The target is an acetyltransferase from Streptomyces, with this sequence: MTAVVIDNQSESRFELHEDEKLAGFAEYHAFKDEIAFLHTEIGKQFGGRGLAGRLIGTALDTARERHLKVLPYCPFVRGYITKHPEYTDLVPQDDRARFGL

The starting binder is a nanobody of 126 residues: QVQLQESGGGLVQAGGSLTLSCAVSGLTLRRYDMGWFRQAPGKEREFVAAILGGVDITYYTDSVKGRFTISRDNAKNTVFLQMNSLKPEDTAVYYCAAAHKPPSEEGRPADDYDYWGQGTQVTVSS

Folding the sequences together gives this model.
Amino acid sequence: MTAVVIDNQSESRFELHEDEKLAGFAEYHAFKDEIAFLHTEIGKQFGGRGLAGRLIGTALDTARERHLKVLPYCPFVRGYITKHPEYTDLVPQDDRARFGL
Amino acid sequence: QVQLQESGGGLVQAGGSLTLSCAVSGLTLRRYDMGWFRQAPGKEREFVAAILGGVDITYYTDSVKGRFTISRDNAKNTVFLQMNSLKPEDTAVYYCAAAHKPPSEEGRPADDYDYWGQGTQVTVSS
């Protein structure tokens, strides 16, 4: 089984592929030095395998590599940051309160 | 103290246009999601449109897509609703609303909004 996360820039979403099938995605909107994560889906048949963590973790690591500030409108992304607080510094300090971080 | 004040309502012929404004004080638009709701007589208040605070992402109820546009001017601390191709079923009191906490799920229920304006009447005649 092969899981790969790609950045599909034409669709503005990170995609998780497992065995060449689209298993899920995290939609975003990037503008200037910020990236807003808007919506995340994982297909039902792929749930419970830690794949959402692979998807979101890779997306956040990519935002850090690109020096982007993160606006986590998506509850999946907010939940992941809560469980992995090393990503909190990606969220602008003045925005953290409204995101519960 | 937070205040939201709508203006720009009135009487207009079907097919016409109106621009509603919502002057905002006591909050920073970047940190609030702003929305427009409407309530026709005898009906529950319904979601019309929203714009996210930190990014220019907008959402619309299906019946207004392509006809209405929400926008904001951060320098004037004002939110707008451009309403085109108006129909008699658009007749309602229109409310501006502000939410600090981003939505926990899809949709924009009224319970997510912390602050509300007093409303402005829009009447579309046949």
């Amino acid at each position: 089984m092969t899981a790969v996360v790609i950045d599909n820039q034409s669709e503005s979403r990170f995609e998780l592929h497992e065995d060449e099938k689209l298993a899920g995605f995290a939609e975003y909107h990037a503008f200037k030095d910020e990236i807003a994560f808007l919506h995340t889906e994982i297909g039902k048949q792929f749930g419970g395998r830690g794949l959402a963590g692979r998807l979101i973790g890779t997306a956040l690591d990519t935002a850090r590599e690109r020096h982007l500030k993160v606006l986590p409108y998506c509850p999946f992304v907010r939940g992941y940051i809560t469980k992995h607080p090393e990503y909190t510094d990606l969220v602008p300090q003045d925005d953290r309160a409204r995101f519960g971080l | 103290q937070v205040q939201l004040q709508e203006s720009g309502g009135g009487l207009v012929q079907a097919g016409g246009s109106l621009t509603l404004s919502c002057a905002v004080s006591g909050l920073t638009l970047r940190r609030y999601d702003m929305g427009w709701f409407r309530q026709a007589p005898g009906k529950e208040r319904e979601f019309v449109a929203a714009i996210l605070g930190g990014v220019d992402i907008t959402y619309y109820t299906d019946s207004v897509k392509g006809r209405f546009t929400i926008s904001r001017d951060n320098a004037k601390n004002t939110v707008f609703l451009q309403m085109n191709s108006l129909k008699p079923e658009d007749t309602a009191v229109y409310y501006c609303a502000a939410a600090h906490k981003p939505p926990s799920e899809e949709g924009r229920p009224a319970d997510d909004y912390d602050y509300w304006g007093q409303g402005t009447q829009v009447t579309v005649s046949s």

The site on the target spans strand residues His29, Glu34, Ala36, Leu38, His39 and Leu71, the loop residue Tyr73, and helical residues Pro75, Arg78, Asp95, Arg98 and Phe99. Numbering runs sequentially along each chain, without an antibody scheme. All structures and binding outcomes here are computed, and none has been tested in the laboratory. Each candidate is compared with the parent sequence, meaning the best design up to that point.

Do the binder changes Arg31 to Asn, Gly54 to Leu and His100 to Gly make a better binder?

Yes, it is predicted to be better, and all three changes enter the parent sequence. Leu54 in CDR2 keeps glycine's backbone hydrogen bond to target Tyr73 and adds packing against target Leu71, Tyr73, Asp95 and Phe99. In CDR1, Asn31 gives up arginine's contacts with target Asp94, Arg30 loses its salt bridge to target Glu34, and Asp33 gains a hydrogen bond to target Tyr73. Gly100 in CDR3 loses histidine's packing on target Arg98 but keeps the backbone hydrogen bond. Covering a largely hydrophobic patch plausibly outweighs the losses, though no single change can take the credit.

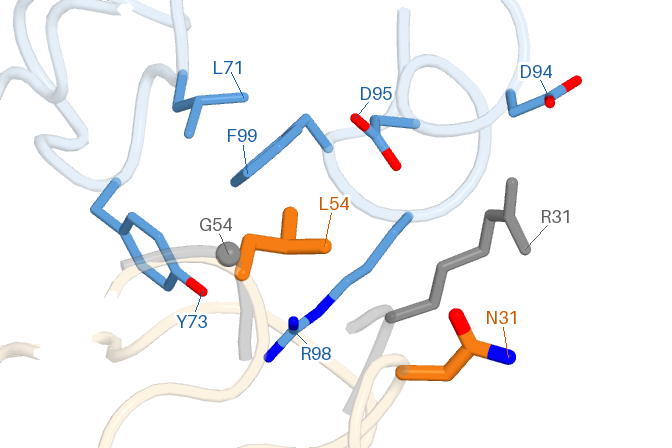
Gly54 to Leu and Arg31 to Asn are shown with old side chains gray, new ones orange, and target Leu71, Tyr73, Asp94, Asp95, Arg98 and Phe99 blue. The close-ups each come from a single predicted structure, whose polar contacts are dashed; the text goes by what most predictions agree on, which may be fewer bonds.

Would Asn31 to Phe, Tyr59 to Phe and Ser104 to Tyr hurt the binder's grip?

Yes, predicted binding is much weaker. The original residues only graze target Arg98, Leu38 and Pro75, respectively, and the candidate cannot be placed reliably on the target. New aromatic bulk may crowd the rim of the interface, but the cause is unresolved.

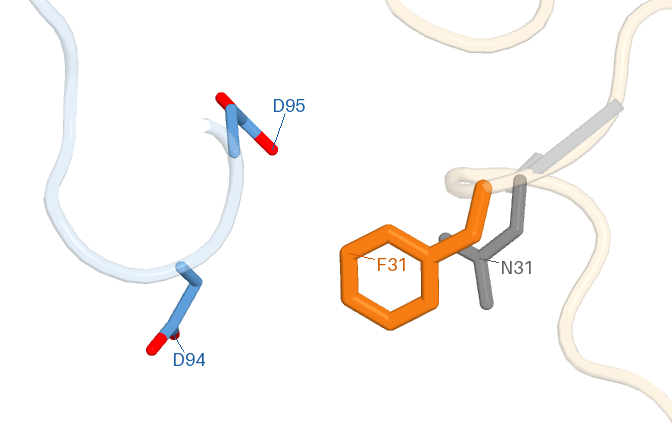
Asn31 to Phe is shown near target Asp94 and Asp95.

True or false: Ile57 to Val in the binder would favor binding?

True, by prediction, and Val57 joins the parent sequence. At this CDR2 position, both side chains rest against target His29 and Leu38, so the contacts do not explain the gain. Valine keeps the branch near the backbone while shedding a carbon, which may let it sit more comfortably against the strands.

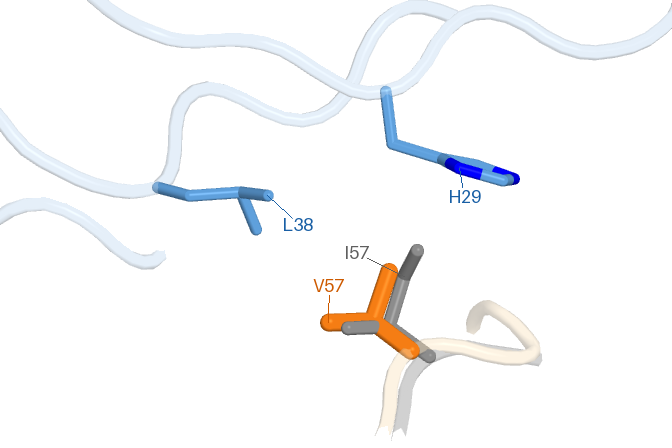
Ile57 to Val is shown with target His29 and Leu38.

Is the binder expected to keep, gain or lose binding with Asn31 to Ser?

It is expected to keep about the same binding, and Asn31 stays. Asparagine brushes target Arg98, while the serine candidate forms a backbone hydrogen bond to it. That bond brings no evident benefit, and either small polar residue seems acceptable here.

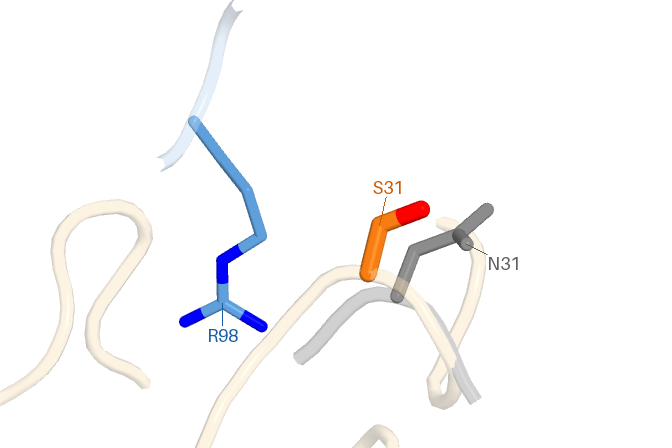
Asn31 to Ser is shown beside target Arg98.

Does changing binder Gly100 to Asp give the target a stronger partner?

No, it gives a weaker one in the model. The backbone hydrogen bond to target Arg98 survives, but the new carboxylate forms no salt bridge with it, and binder Asp33 stops packing against target Tyr73. An added acid may be costly to accommodate where Asp33 already pairs with that arginine.

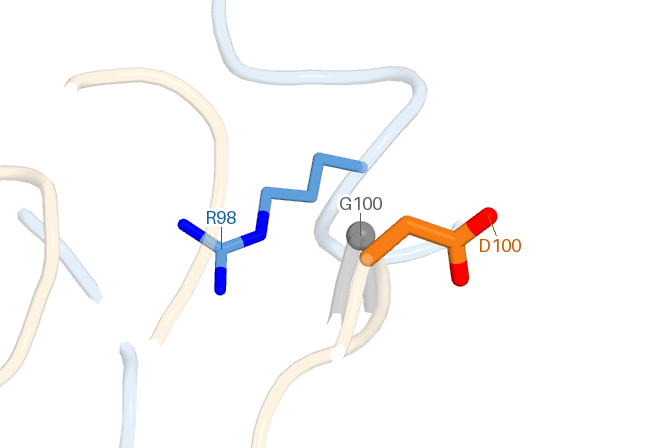
Gly100 to Asp is shown beside target Arg98.

How does binding shift, if at all, with binder Val57 to Leu?

Predicted binding shifts sharply downward. Leucine still meets target His29 and Leu38, but binder Val55 loses its packing with target Ala36, and binder Pro102 with target Arg78. Since valine also outperforms isoleucine, the likely lesson is that a larger side chain here disturbs how the binder sits.

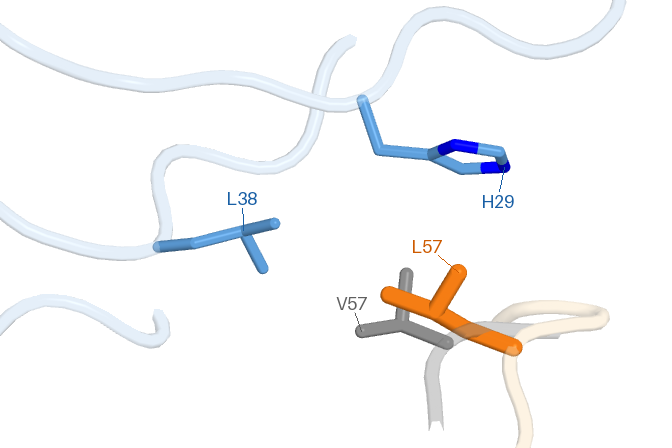
Val57 to Leu is shown with target His29 and Leu38.

Is a binder carrying Asn31 to Arg, Leu54 to Arg and Gly100 to Leu better than the parent sequence?

No, it is predicted to be far poorer. Arg31 gains a backbone hydrogen bond to target Arg98, while Leu100 loses the one glycine makes. Arg54 forms salt bridges with target Glu34 and Asp95 but gives up packing on target Tyr73 and Phe99. Binder Asp33 also loses its hydrogen bond and packing with that tyrosine. The new charge pairs apparently cannot repay these losses, although the blame cannot be divided among the changes.

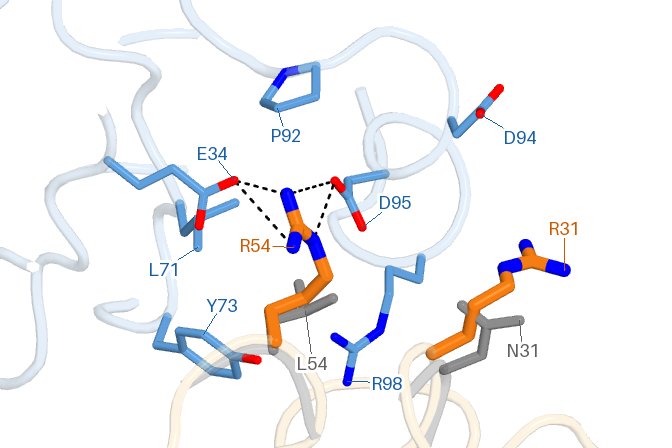
Leu54 to Arg and Asn31 to Arg are shown with target residues including Glu34, Tyr73, Asp95 and Arg98.

Would Leu54 to Thr loosen the binder's hold?

Yes, modeled binding weakens greatly. Threonine retains the backbone bond to target Tyr73 and the packing with target Leu71 and Tyr73, and it adds hydrogen bonds to target Tyr73 and Arg98. However, it no longer packs against target Asp95 or Phe99, and binder Asp33 loses its packing on the tyrosine. Leucine's hydrophobic reach appears to be worth more than extra polar bonds, which must compete with water.

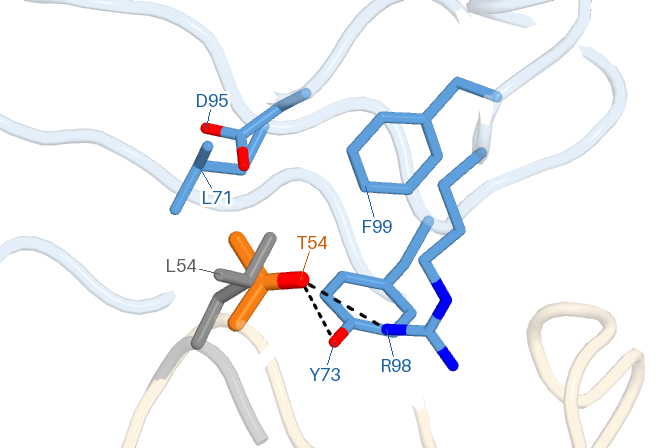
Leu54 to Thr is shown among target Leu71, Tyr73, Asp95, Arg98 and Phe99.

True or false: Leu52 to Thr in the binder would favor binding?

False, it is predicted to disfavor binding strongly. Leu52 in CDR2 lies against target Tyr73, and with threonine the model finds no dependable arrangement of the complex. A shorter, more polar side chain probably covers the aromatic ring poorly.

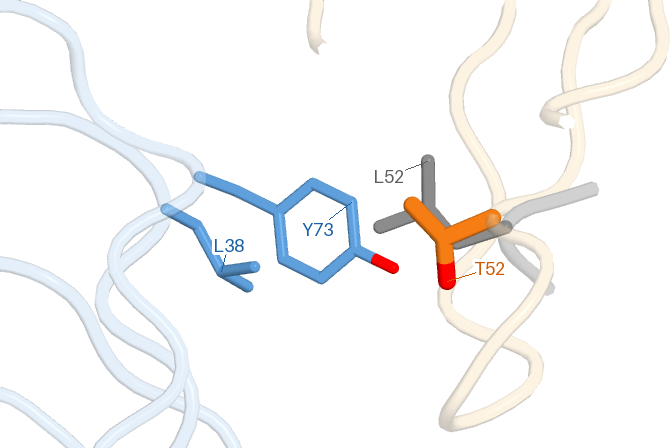
Leu52 to Thr is shown with target Leu38 and Tyr73.

Should the binder keep, gain or lose binding with Pro102 to Phe?

It is expected to lose binding strength. Pro102 in CDR3 nestles against target Tyr73, Arg78, Arg98 and Phe99. Phenylalanine instead packs on the target's Phe99 and Gly100 and makes a hydrogen bond between its backbone and that of target Arg98. Binder Glu105 gains a hydrogen bond and packing with target His39, while binder Asp33 loses packing with target Tyr73. Proline's compact, rigid ring may shape the loop in a way these new contacts cannot replace.

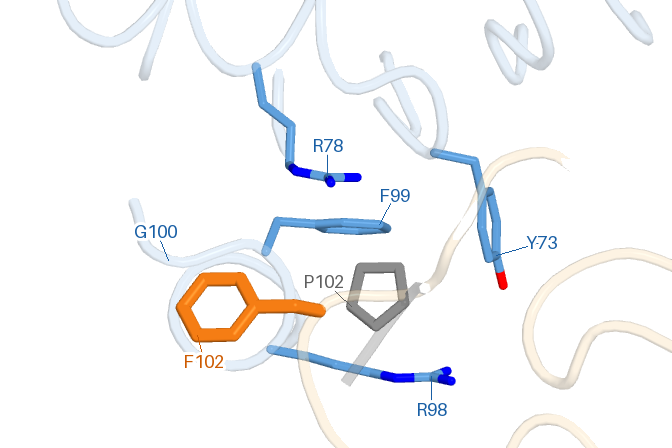
Pro102 to Phe is shown with target Tyr73, Arg78, Arg98, Phe99 and Gly100.

Do the binder changes Arg30 to Ser, Leu52 to Ile and Leu54 to Arg offer the target a stronger partner?

No, the prediction is a much weaker one. In the parent sequence, Arg30 pairs with target Asp95 and both leucines lie against target Tyr73. The candidate has no trustworthy placement, so its contacts are unknown. Removing a charge pair and altering the hydrophobic cover could both contribute.

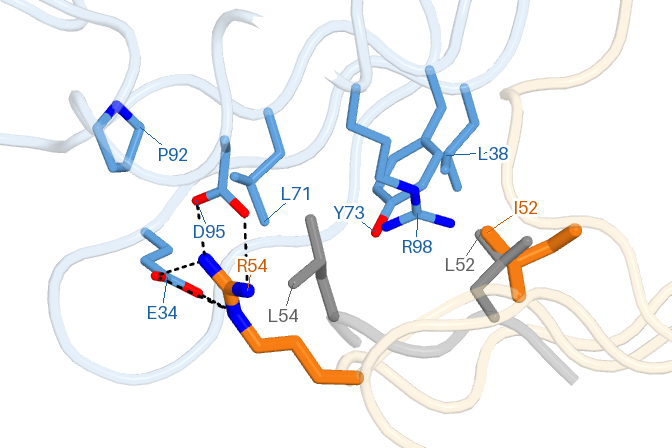
Leu54 to Arg and Leu52 to Ile are shown with target residues including Glu34, Leu38, Leu71, Tyr73 and Asp95.

Which way, if any, does binding move with binder Leu52 to Ile, Val55 to Pro and Pro102 to Lys?

Computed binding falls steeply, and no convincing complex emerges. The changes affect Leu52 and Pro102, which both meet target Tyr73, and Val55 in CDR2, which rests on target His29 and Ala36. Adding a proline to one loop and removing one from another may reshape both, but the effects are not separable here.

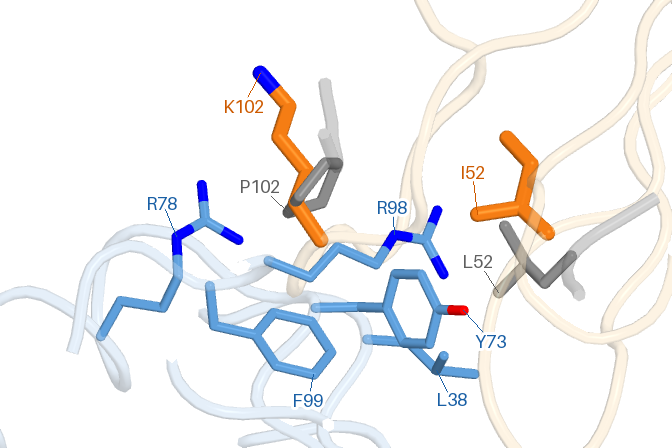
Pro102 to Lys and Leu52 to Ile are laid onto the earlier design's pose beside target Leu38, Tyr73, Arg78, Arg98 and Phe99.

Does Leu52 to Ile on its own make a better binder?

No, it makes a far poorer one by prediction. Where leucine packs against target Tyr73, isoleucine leaves the binder without a reliable position. The two have the same size and similar hydrophobicity, so the location of the branch seems to matter. This change could by itself account for the poor showing of the two preceding candidates, without clearing their other changes.

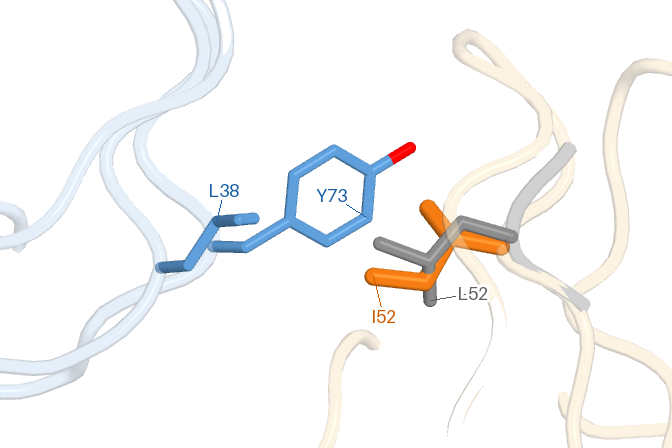
Leu52 to Ile is shown with target Leu38 and Tyr73.

Would Arg30 to Leu, Asp33 to Asn and Ala99 to Gly hurt the binder's grip?

Yes, the predicted grip is much weaker, and the binding geometry becomes uncertain. Arg30 and Asp33 normally form salt bridges with target Asp95 and Arg98, respectively, while Ala99 in CDR3 only skims that arginine. Neutralizing both CDR1 charges is a plausible cause, though neither is tested alone.

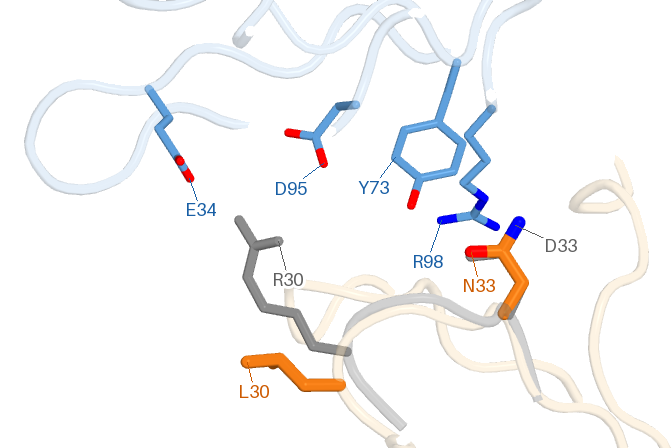
Asp33 to Asn and Arg30 to Leu are laid onto the earlier design's pose near target Glu34, Tyr73, Asp95 and Arg98.

True or false: Asp33 to Asn, Leu54 to Gln and Val55 to Ile in the binder would favor binding?

False, they are expected to disfavor it heavily, and the model settles on no credible complex. Asn33 lacks the charge that pairs with target Arg98, Gln54 brings a polar amide to the position facing target Leu71 and Phe99, and Ile55 adds bulk where valine meets target His29 and Ala36. Any of these might be responsible.

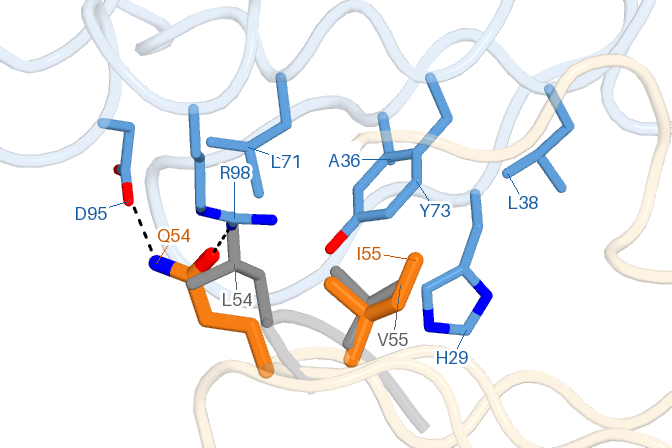
Leu54 to Gln and Val55 to Ile are shown with target residues including His29, Ala36, Leu71 and Tyr73.

Is binding likely to be kept, gained or lost with binder Tyr32 to Phe, Pro102 to Asp and Ser104 to Val?

A loss is predicted. Position 32 in CDR1 and position 104 in CDR3 make only glancing contact before and after, whereas Asp102 trades proline's broad packing for a light touch on target Arg98. Binder Pro103 and Glu105 pick up packing with target Phe99 and Pro75, respectively, and binder Asp33 loses its packing with target Tyr73. The missing proline is a reasonable suspect, given the result with phenylalanine there.

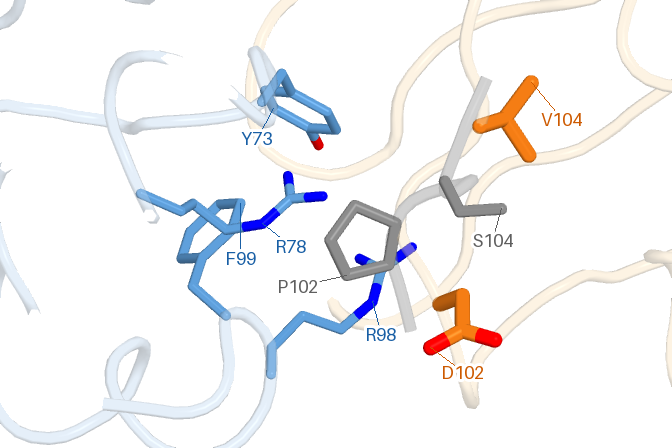
Pro102 to Asp and Ser104 to Val are shown with target Tyr73, Arg78, Arg98 and Phe99.

Does the target get a stronger partner from binder Asp33 to Asn, Val57 to Leu and Tyr59 to Asn?

No, it gets a far weaker one in the model, with no well-defined placement. Leu57 is already strongly unfavorable alone, so little can be concluded about losing Asp33's salt bridge to target Arg98 or Tyr59's faint contact with target Leu38.

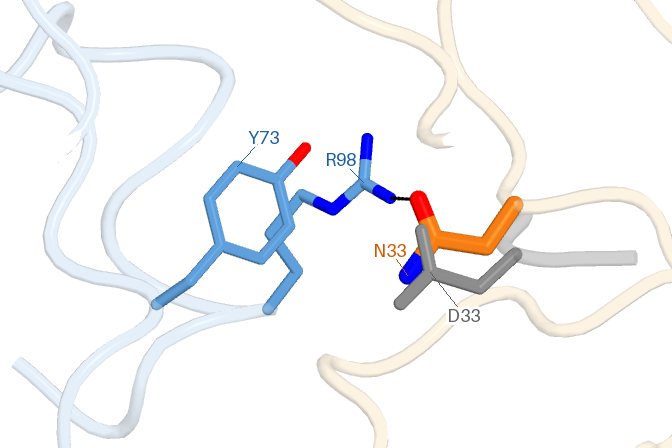
Asp33 to Asn is shown with target Tyr73 and Arg98.

How, if at all, does binder Tyr59 to Arg shift binding?

It shifts predicted binding downward. Tyr59 in CDR2 just reaches target Leu38, while arginine finds no lasting contact with the target, and binder Asp33 loses its packing against target Tyr73. The tyrosine may help support the binding surface despite contributing little direct contact.

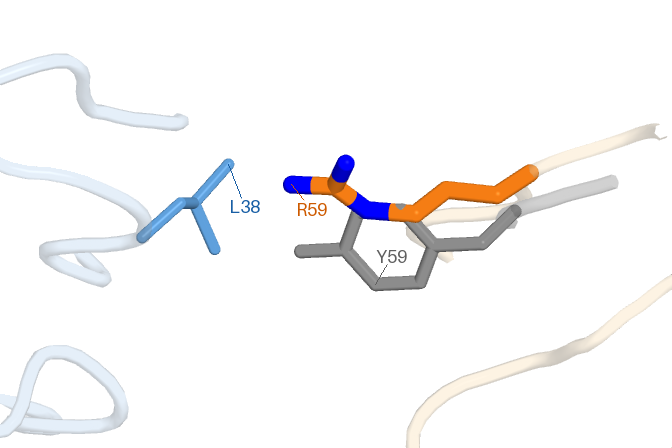
Tyr59 to Arg is shown near target Leu38.

Is the Leu52 to Met version of the binder better than the parent sequence?

No, it is predicted to be a much poorer binder. Methionine packs against target Tyr73 as leucine does, so the contacts offer no explanation. Taken with threonine and isoleucine, this flexible, unbranched replacement suggests that the position depends on leucine's particular shape.

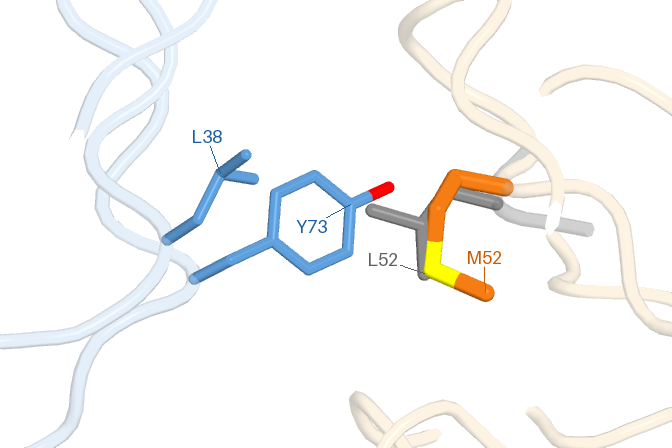
Leu52 to Met is shown with target Leu38 and Tyr73.

Which design comes out best overall?

It is the one combining Arg31 to Asn, Gly54 to Leu, Ile57 to Val and His100 to Gly. It is predicted to bind far better than the starting nanobody, with moderate confidence in the modeled interface.

Its sequence is: QVQLQESGGGLVQAGGSLTLSCAVSGLTLRNYDMGWFRQAPGKEREFVAAILGLVDVTYYTDSVKGRFTISRDNAKNTVFLQMNSLKPEDTAVYYCAAAGKPPSEEGRPADDYDYWGQGTQVTVSS

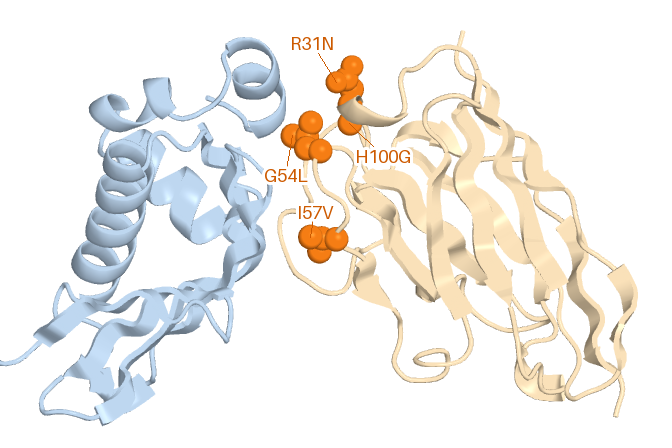
The whole final complex is shown with the target pale blue, the binder pale orange, and side chains that differ from the start as orange spheres.

What does this target want from a binder?

The predictions favor closely fitted hydrophobic side chains around target Tyr73 and the neighboring strands. In the binder's CDR2, that means leucine at 52 against the tyrosine, leucine at 54 extending to target Leu71 and Phe99, and a compact valine at 57 on target His29 and Leu38. Binder Val55 adds packing on target His29 and Ala36, though it is never varied alone.

Around this patch, the favored design pairs binder Arg30 with target Asp95 and binder Asp33 with target Arg98, with Asp33 also bonding to and packing on target Tyr73. The case for keeping these charges rests on their contacts and on candidates with several changes. In CDR3, the predictions prefer glycine to aspartate at 100, where the backbone bonds to target Arg98, and favor proline at 102 against target Tyr73, Arg78, Arg98 and Phe99. Binder Pro103 and Glu106 add hydrogen bonds to target Arg78 and His39, respectively. Binder position 31 accepts either asparagine or serine.

The predictions argue against even conservative replacements of binder Leu52, and against a polar residue at 54, more bulk at 57, arginine at 59 or the removal of Pro102. On this surface, candidates that gain hydrogen bonds or salt bridges while giving up packing around target Tyr73 and Phe99 are predicted to bind less well.